# Fitting a minibinder to a bacterial phosphoesterase

The surface this binder covers on a bacterial phosphoesterase is a patchwork of helices and loops. A phenylalanine, a proline and an isoleucine offer nonpolar footholds, with histidine, asparagine and charged side chains nearby. The 72-residue minibinder meets them mainly through its third and fourth helices and the loop between the two.

Target sequence: MLMAVMSDSHDNIANMRKAVAKVREAGCEMILHCGDFVAPFMLAELDMAGIPVHGVFGNNDGDRYLLTKNALTVHKNITLHGDFGRLAADGRQVAFIHDGTIADDLAGGGRYDIVCFGHFHVWMQKKVNHTLVVNPGELLGKDDTPGFCVVDTAALLAERVLI

Starting binder: NRELDRIFARVREILNEMFLSDPSLIDRLFSDEEKKYYRFGKERGFSEKDSTRSFATYLSHQLKMMVEDALQ

Backbone model:
Amino acid sequence: MLMAVMSDSHDNIANMRKAVAKVREAGCEMILHCGDFVAPFMLAELDMAGIPVHGVFGNNDGDRYLLTKNALTVHKNITLHGDFGRLAADGRQVAFIHDGTIADDLAGGGRYDIVCFGHFHVWMQKKVNHTLVVNPGELLGKDDTPGFCVVDTAALLAERVLI
Amino acid sequence: NRELDRIFARVREILNEMFLSDPSLIDRLFSDEEKKYYRFGKERGFSEKDSTRSFATYLSHQLKMMVEDALQ
């Protein structure tokens, strides 16, 4: 499947709207958001993608109560996994976390096919043994060109999408 | 920066409590352009309380980013 991976939106509604449009155009079947949404109203923009959304909390996601309440009530296609997320996508084991300080250790443990993280606002992908390790960069567009990526779970390869 | 995170978590709490205690402050203190982030939650079906919390989070984070820029 095609899985959109994004992070570090930091209340940039305009860039989130552009990202959602490109997610739909690419035919992605899910979104992973690696944290730092920040204001709870940002979930409404992710909801507009009309596909399953999986998120984790970043260090700036201070109103976790309202984020969680809205995902459980108004934005039911959004699942917030807390500080660490795990899921299966077409038989691939996926881990995602905001602060990727331990990303290489997660990948080296042999439990995951894909490890996604955010926090550092820098696009990157690499392999650790068999595991694809990805930071999609930032949707904010402060430290780098705003973008996200599309992961092909069959190929274990990410393609950067600029906003 | 952990210190900036702590400071602006506190700022968010103060803004939320202040606006909940006197909801008219949002109309009195902010321009129509600034208030669009408060109205955005309401347009998406947030309660008054939830819209206030979301707006306080937005404001605190904007202030944090401004301070980060000034410290560079």

All structures and effects described here come from computation, not from experiment. Each variant makes its swaps in the template, meaning the best binder so far, and those swaps carry forward only if the variant becomes the new template.

## The loop between helices 3 and 4

Is glutamate in place of the binder's Phe46 likely to strengthen binding?

Result: Yes, the predicted gain is large. The phenylalanine rests against the target's Pro40, Phe41 and Asn70. Glutamate gives up Pro40, stays against Phe41 and forms a hydrogen bond to Asn70, suggesting that this spot rewards a polar partner. Binder Ser54 also trades its hydrogen bond to the Phe41 backbone for a packing contact. This variant becomes the template.

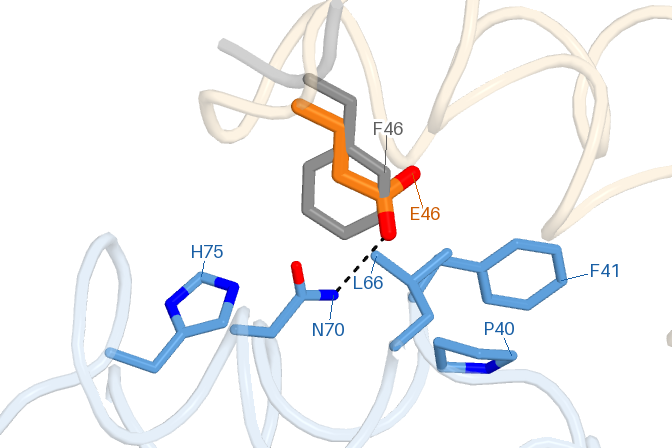
Glutamate (orange) in place of Phe46 (gray), with target residues including Pro40, Phe41 and Asn70 in blue. Only one of the repeated predictions is pictured each time, with dashes for its possible hydrogen bonds; the text follows the consensus of the predictions, so the two can differ.

Which binds more strongly, the template or a variant with leucine in place of Glu46?

Result: The template, by prediction. Leucine only grazes the target's Asn70 and Val74. It cannot supply the hydrogen bond and also loses the contact with target Phe41, which together probably explain the drop.

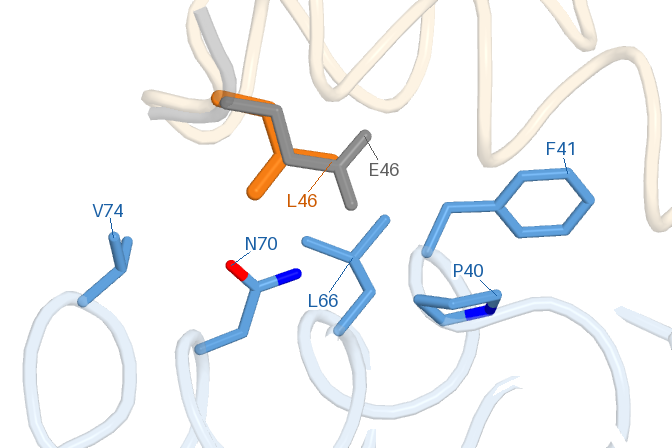
Leucine in place of Glu46, near target Phe41, Asn70 and Val74.

## Helix 4 and its neighbours

With histidine in place of Asp5 and methionine in place of Tyr58, how well does the binder bind?

Result: Probably far less well than before. In the template, Tyr58 lies against the target's Asp11 and Phe41, while Asp5, on helix 1, skims target Asn59 and Asn60. The variant has no reliable modelled position on the target, and the two effects cannot be separated.

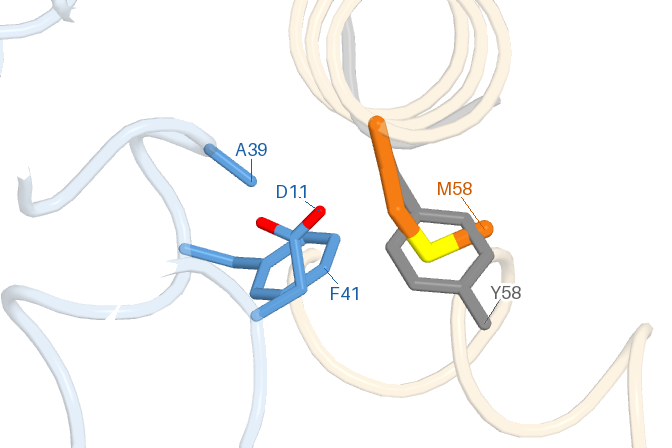
Methionine in place of Tyr58, near target Asp11, Ala39 and Phe41.

Does leucine in place of Arg53 make this a worse binder than the template?

Result: Yes, it is predicted to bind worse. Both side chains touch the target's Leu66, but only arginine forms a salt bridge with target Asp63. The nonpolar contact alone seems insufficient.

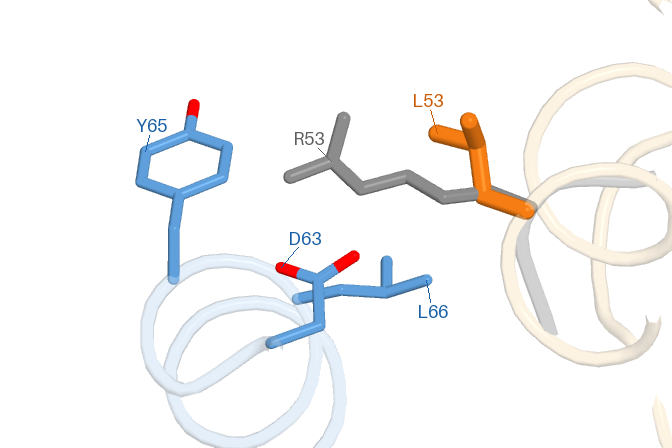
Leucine in place of Arg53, near target Asp63, Tyr65 and Leu66.

With tryptophan in place of His61, how does the binder compare with the template?

Result: Its predicted binding is far worse. The histidine nestles among the target's His10, Val38 and Asn60 and makes a hydrogen bond to His10. The larger indole ring may not fit there, though no dependable complex emerges to confirm it.

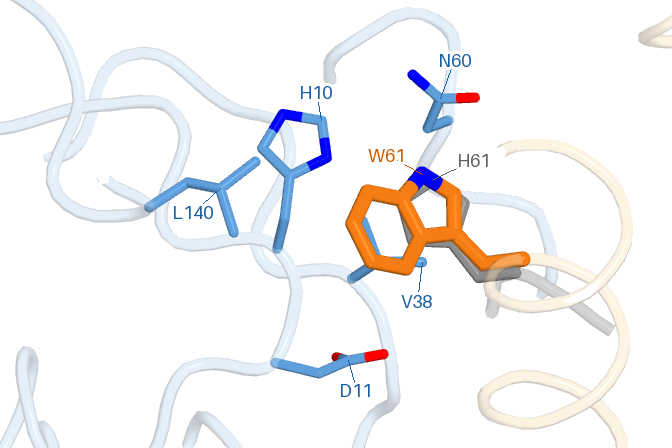
Tryptophan in place of His61, near target His10, Val38 and Asn60.

## Helices 1 and 3 alongside helix 4

Are tyrosine in place of Arg44 and leucine in place of Glu46 likely to strengthen binding?

Result: No, they probably weaken it. Tyrosine keeps the contact with target Ala44, reaches Met48 and removes a positive charge from beside Arg17, but it forfeits the salt bridge to Glu45. Leucine again loses the hydrogen bond to target Asn70. Since that swap is unfavorable alone, the tyrosine's own effect is unclear.

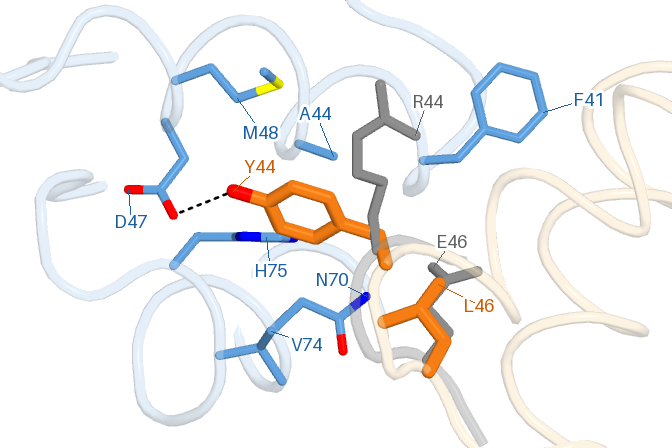
Tyrosine in place of Arg44 and leucine in place of Glu46, near target Ala44, Met48 and Asn70.

Which binds more strongly, the template or a variant with glutamate in place of Ala9 and serine in place of Thr57?

Result: The variant is predicted to be stronger. Glutamate reaches the target's Gly62, where alanine has no lasting contact. Serine, a methyl group smaller than threonine, keeps target Ala39 but lets go of Val38 and Pro40. Binder Arg12 now also touches target Asp63, and binder Ser54 regains its hydrogen bond to the target's Phe41 backbone. Either swap could be responsible, and both enter the template.

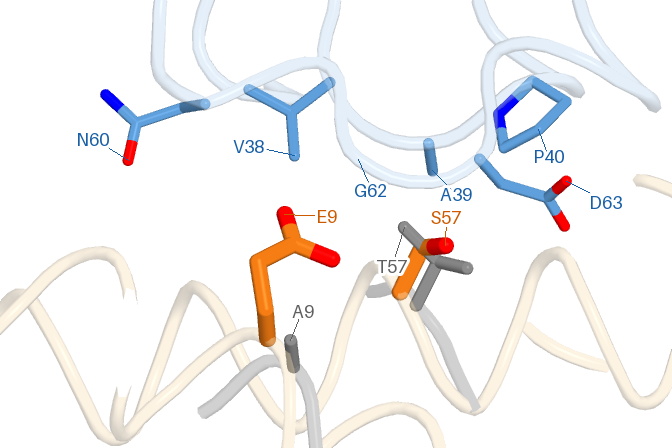
Glutamate in place of Ala9 and serine in place of Thr57, near target Val38, Ala39, Pro40 and Gly62.

With glutamate in place of Lys36, how well does the binder bind?

Result: Probably better than before. Neither side chain makes steady contact with the target, and the only addition is that binder Glu46 settles against target Asn70. The charge reversal may act indirectly, but the contacts do not clearly explain the gain. Glu36 joins the template.

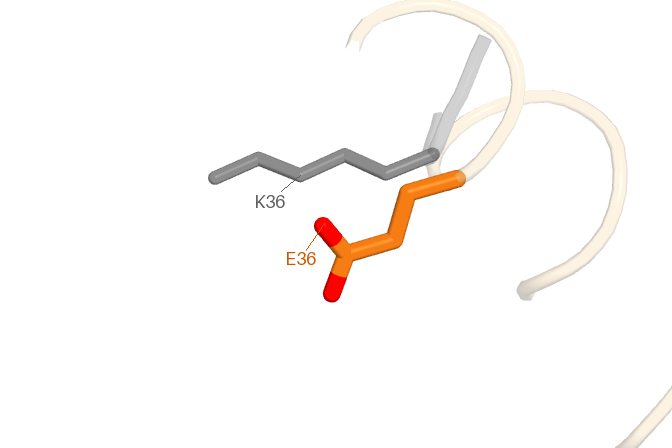
Glutamate in place of Lys36, with no target residue close enough to draw.

Do alanine in place of Arg12 and lysine in place of Phe40 make this a worse binder?

Result: Yes, far worse in the prediction. Arg12 normally makes a hydrogen bond to the target's Gly62 backbone, and Phe40 covers target Ile13, Phe41 and Glu45. Alanine cannot make that bond, and lysine brings a charge to a partly greasy patch. Either might be why the variant cannot be placed with confidence.

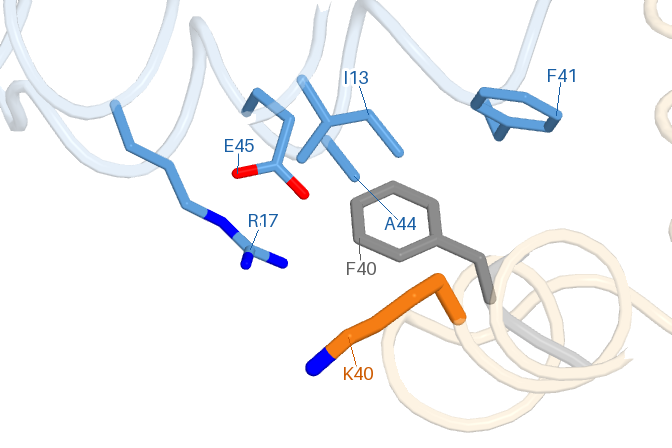
Lysine in place of Phe40, near target Ile13, Phe41 and Glu45.

With tryptophan in place of Ser54, how does the binder compare with the template?

Result: It is expected to bind far worse. Serine sits close enough to the target's Phe41 to form a hydrogen bond with its backbone. So tight an approach probably leaves no room for tryptophan, and no convincing bound arrangement is found.

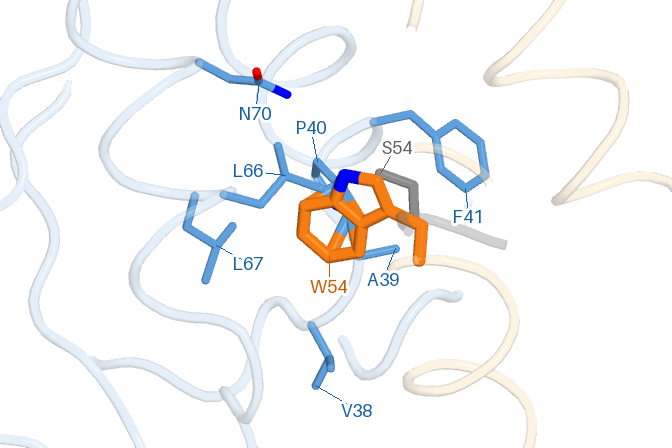
Tryptophan in place of Ser54, near target Pro40, Phe41 and Leu66.

Is glutamine in place of Arg12 likely to strengthen binding?

Result: No, it probably weakens it. Arginine lies along the target's Gly62 and Asp63 and bonds to the glycine's backbone, whereas glutamine merely brushes Asp63. Glutamine can donate hydrogen bonds too, so the missing ingredient may be reach or positive charge.

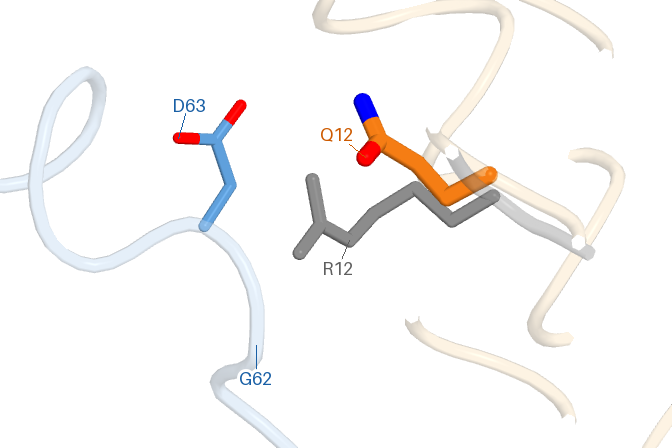
Glutamine in place of Arg12, near target Gly62 and Asp63.

Which binds more strongly, the template or a variant with glutamate in place of Arg12 and aspartate in place of Ser54?

Result: The template, by a wide predicted margin. Both original side chains form hydrogen bonds to the target's backbone, at Gly62 and Phe41. Glutamate may repel target Asp63, and aspartate may bury a charge in a tight space, but the variant yields no trustworthy complex to test either idea.

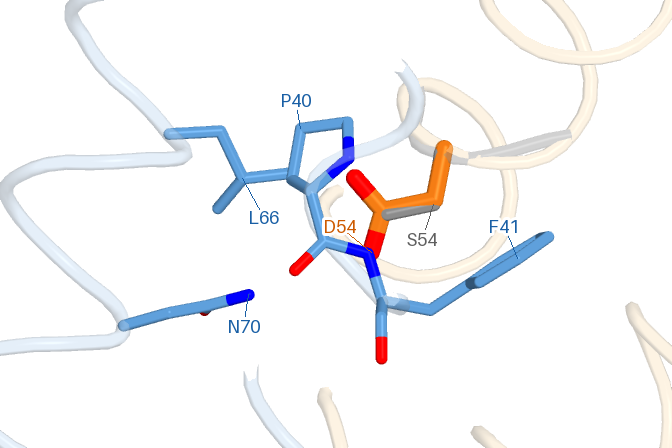
Aspartate in place of Ser54, laid onto the template's pose near target Pro40, Phe41, Leu66 and Asn70.

## The aromatic patch and the surrounding salt bridges

With leucine in place of Tyr58, how well does the binder bind?

Result: Probably far less well than before. Leucine still touches the target's Asp11 but loses Phe41. The disturbance spreads: binder Phe40 leaves target Ile13 and Phe41, and binder Asp5 loses a hydrogen bond that the template makes to target Asn59. New contacts, including a salt bridge from binder Arg44 to target Asp47, do not compensate. The tyrosine ring seems to help seat the whole binder.

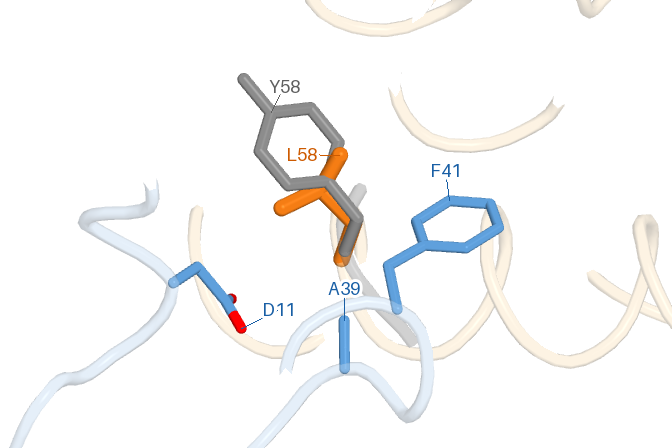
Leucine in place of Tyr58, near target Asp11, Ala39 and Phe41.

Do arginine in place of Gln62 and alanine in place of Glu68 make this a worse binder?

Result: Yes, it is computed to bind worse. Arginine loses the glutamine's faint contact with target Asp11, and alanine removes a salt bridge to target Lys142. The bridge looks like the greater loss, though neither swap is tested alone.

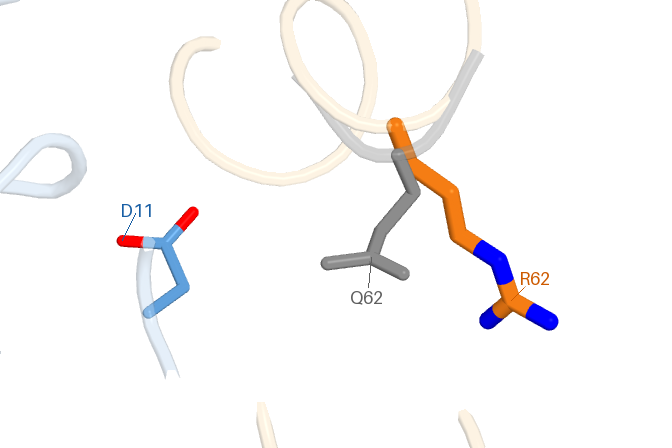
Arginine in place of Gln62, near target Asp11.

With methionine in place of the binder's Gly41, how does binding compare with the template's?

Result: It is predicted to be far worse. Methionine presses on the target's Phe41, which glycine hardly reaches. However, binder Phe40 loses target Ile13 and Phe41, and binder Asp5 loses its bond to target Asn59. The added bulk apparently gains a contact by displacing more useful ones.

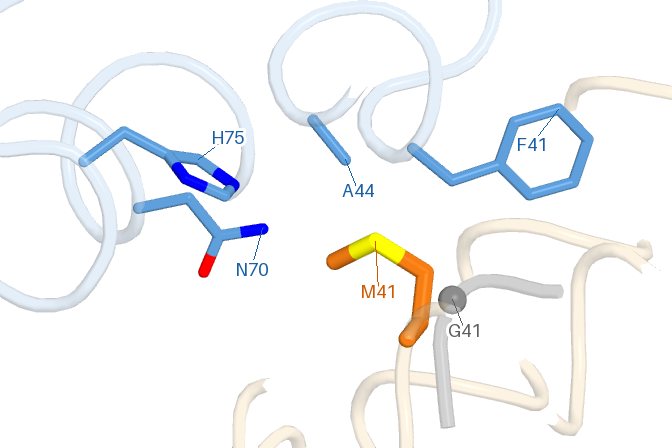
Methionine in place of Gly41, near target Phe41, Ala44 and Asn70.

Is alanine in place of Asp50 likely to strengthen binding?

Result: No, it probably weakens it. Alanine still meets the target's Leu66 but cannot pair with Lys69, and binder Glu46 sits less snugly against target Asn70. A new salt bridge between binder Arg12 and target Asp63 does not appear to cover the loss.

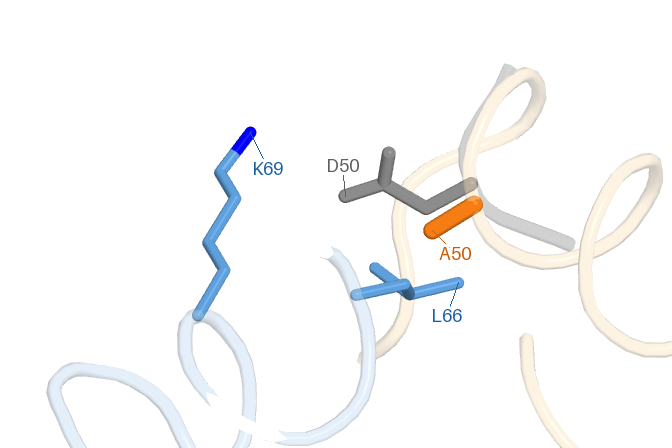
Alanine in place of Asp50, near target Leu66 and Lys69.

Which binds more strongly, the template or a variant with methionine in place of Phe40 and glutamine in place of His61?

Result: The template is predicted to be much stronger. Methionine keeps the target's Ile13 but loses Phe41 and Glu45, while glutamine keeps Val38 and Asn60 but loses His10 and its hydrogen bond. Binder Glu46 also slips off target Phe41. Flexible chains seem poor substitutes for this pair of rings, although each one's share is unknown.

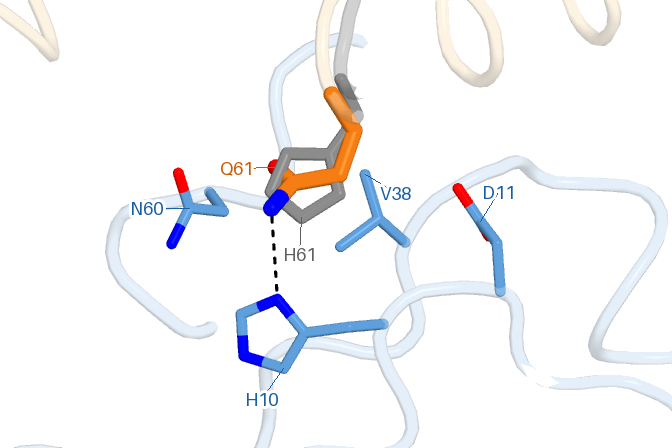
Glutamine in place of His61, near target His10, Val38 and Asn60.

With phenylalanine in place of Arg44 and leucine in place of Asp50, how well does the binder bind?

Result: Probably far less well than before. The original residues form salt bridges with the target's Glu45 and Lys69, respectively, which nonpolar side chains cannot do. Losing both is a plausible cause, but the modelled complex is too uncertain to say more.

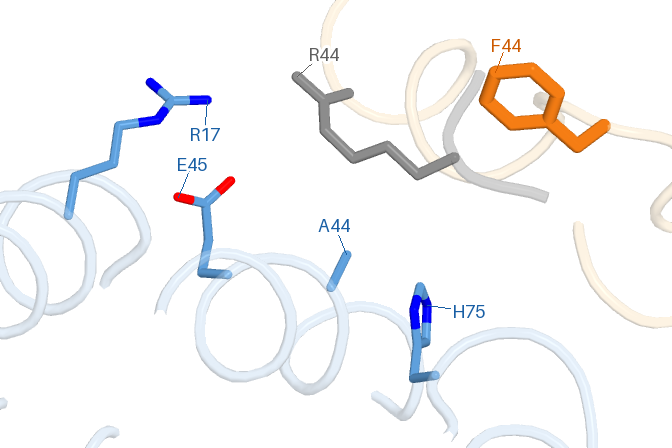
Phenylalanine in place of Arg44, laid onto the template's pose near target Arg17, Ala44 and Glu45.

Does tyrosine in place of Phe40 make this a worse binder?

Result: No, its predicted binding is about the same. The ring retains the target's Ile13, Phe41 and Glu45, and tyrosine adds a contact with Ala44 and a hydrogen bond to Glu45. That bond may only repay the cost of stripping water from the hydroxyl. The template keeps Phe40.

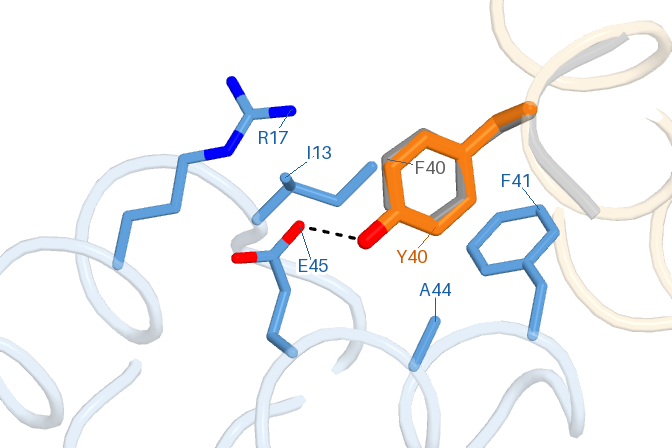
Tyrosine in place of Phe40, near target Ile13, Phe41, Ala44 and Glu45.

## The whole interface

The best design carries glutamate in place of Ala9, Lys36 and Phe46, and serine in place of Thr57. It is predicted to bind far better than the starting binder, with a confidently modelled interface.

Final binder: NRELDRIFERVREILNEMFLSDPSLIDRLFSDEEKEYYRFGKERGESEKDSTRSFASYLSHQLKMMVEDALQ

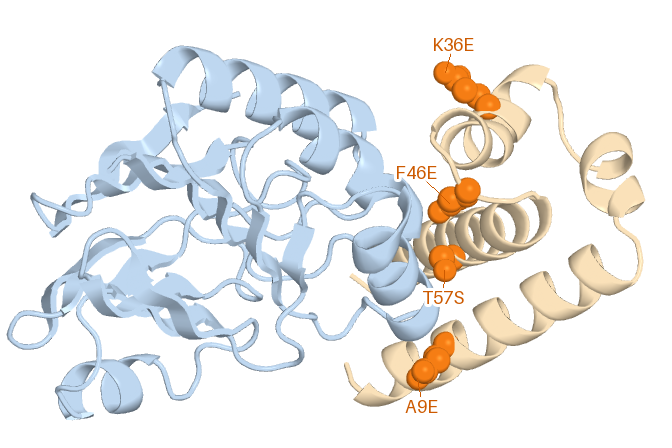
The final complex, with the target in pale blue, the binder in pale orange and the changed side chains as orange spheres.

The predictions favor aromatic rings at binder positions 40 and 58, against the target's Phe41, with phenylalanine and tyrosine about equal at 40. Nearby, they favor small residues at binder positions 41 and 54, where added bulk is costly.

Around that patch, they favor matched polar partners: binder Glu46 for target Asn70, His61 for His10, and Arg12 for the Gly62 backbone. Charge pairs are worth keeping too, most clearly binder Arg53 with target Asp63 and Asp50 with Lys69, and less certainly Arg44 with Glu45 and Glu68 with Lys142. The changes to avoid are crowding the close-fitting positions, replacing the interface rings with nonaromatic chains, and trading a paired polar side chain for a greasy one.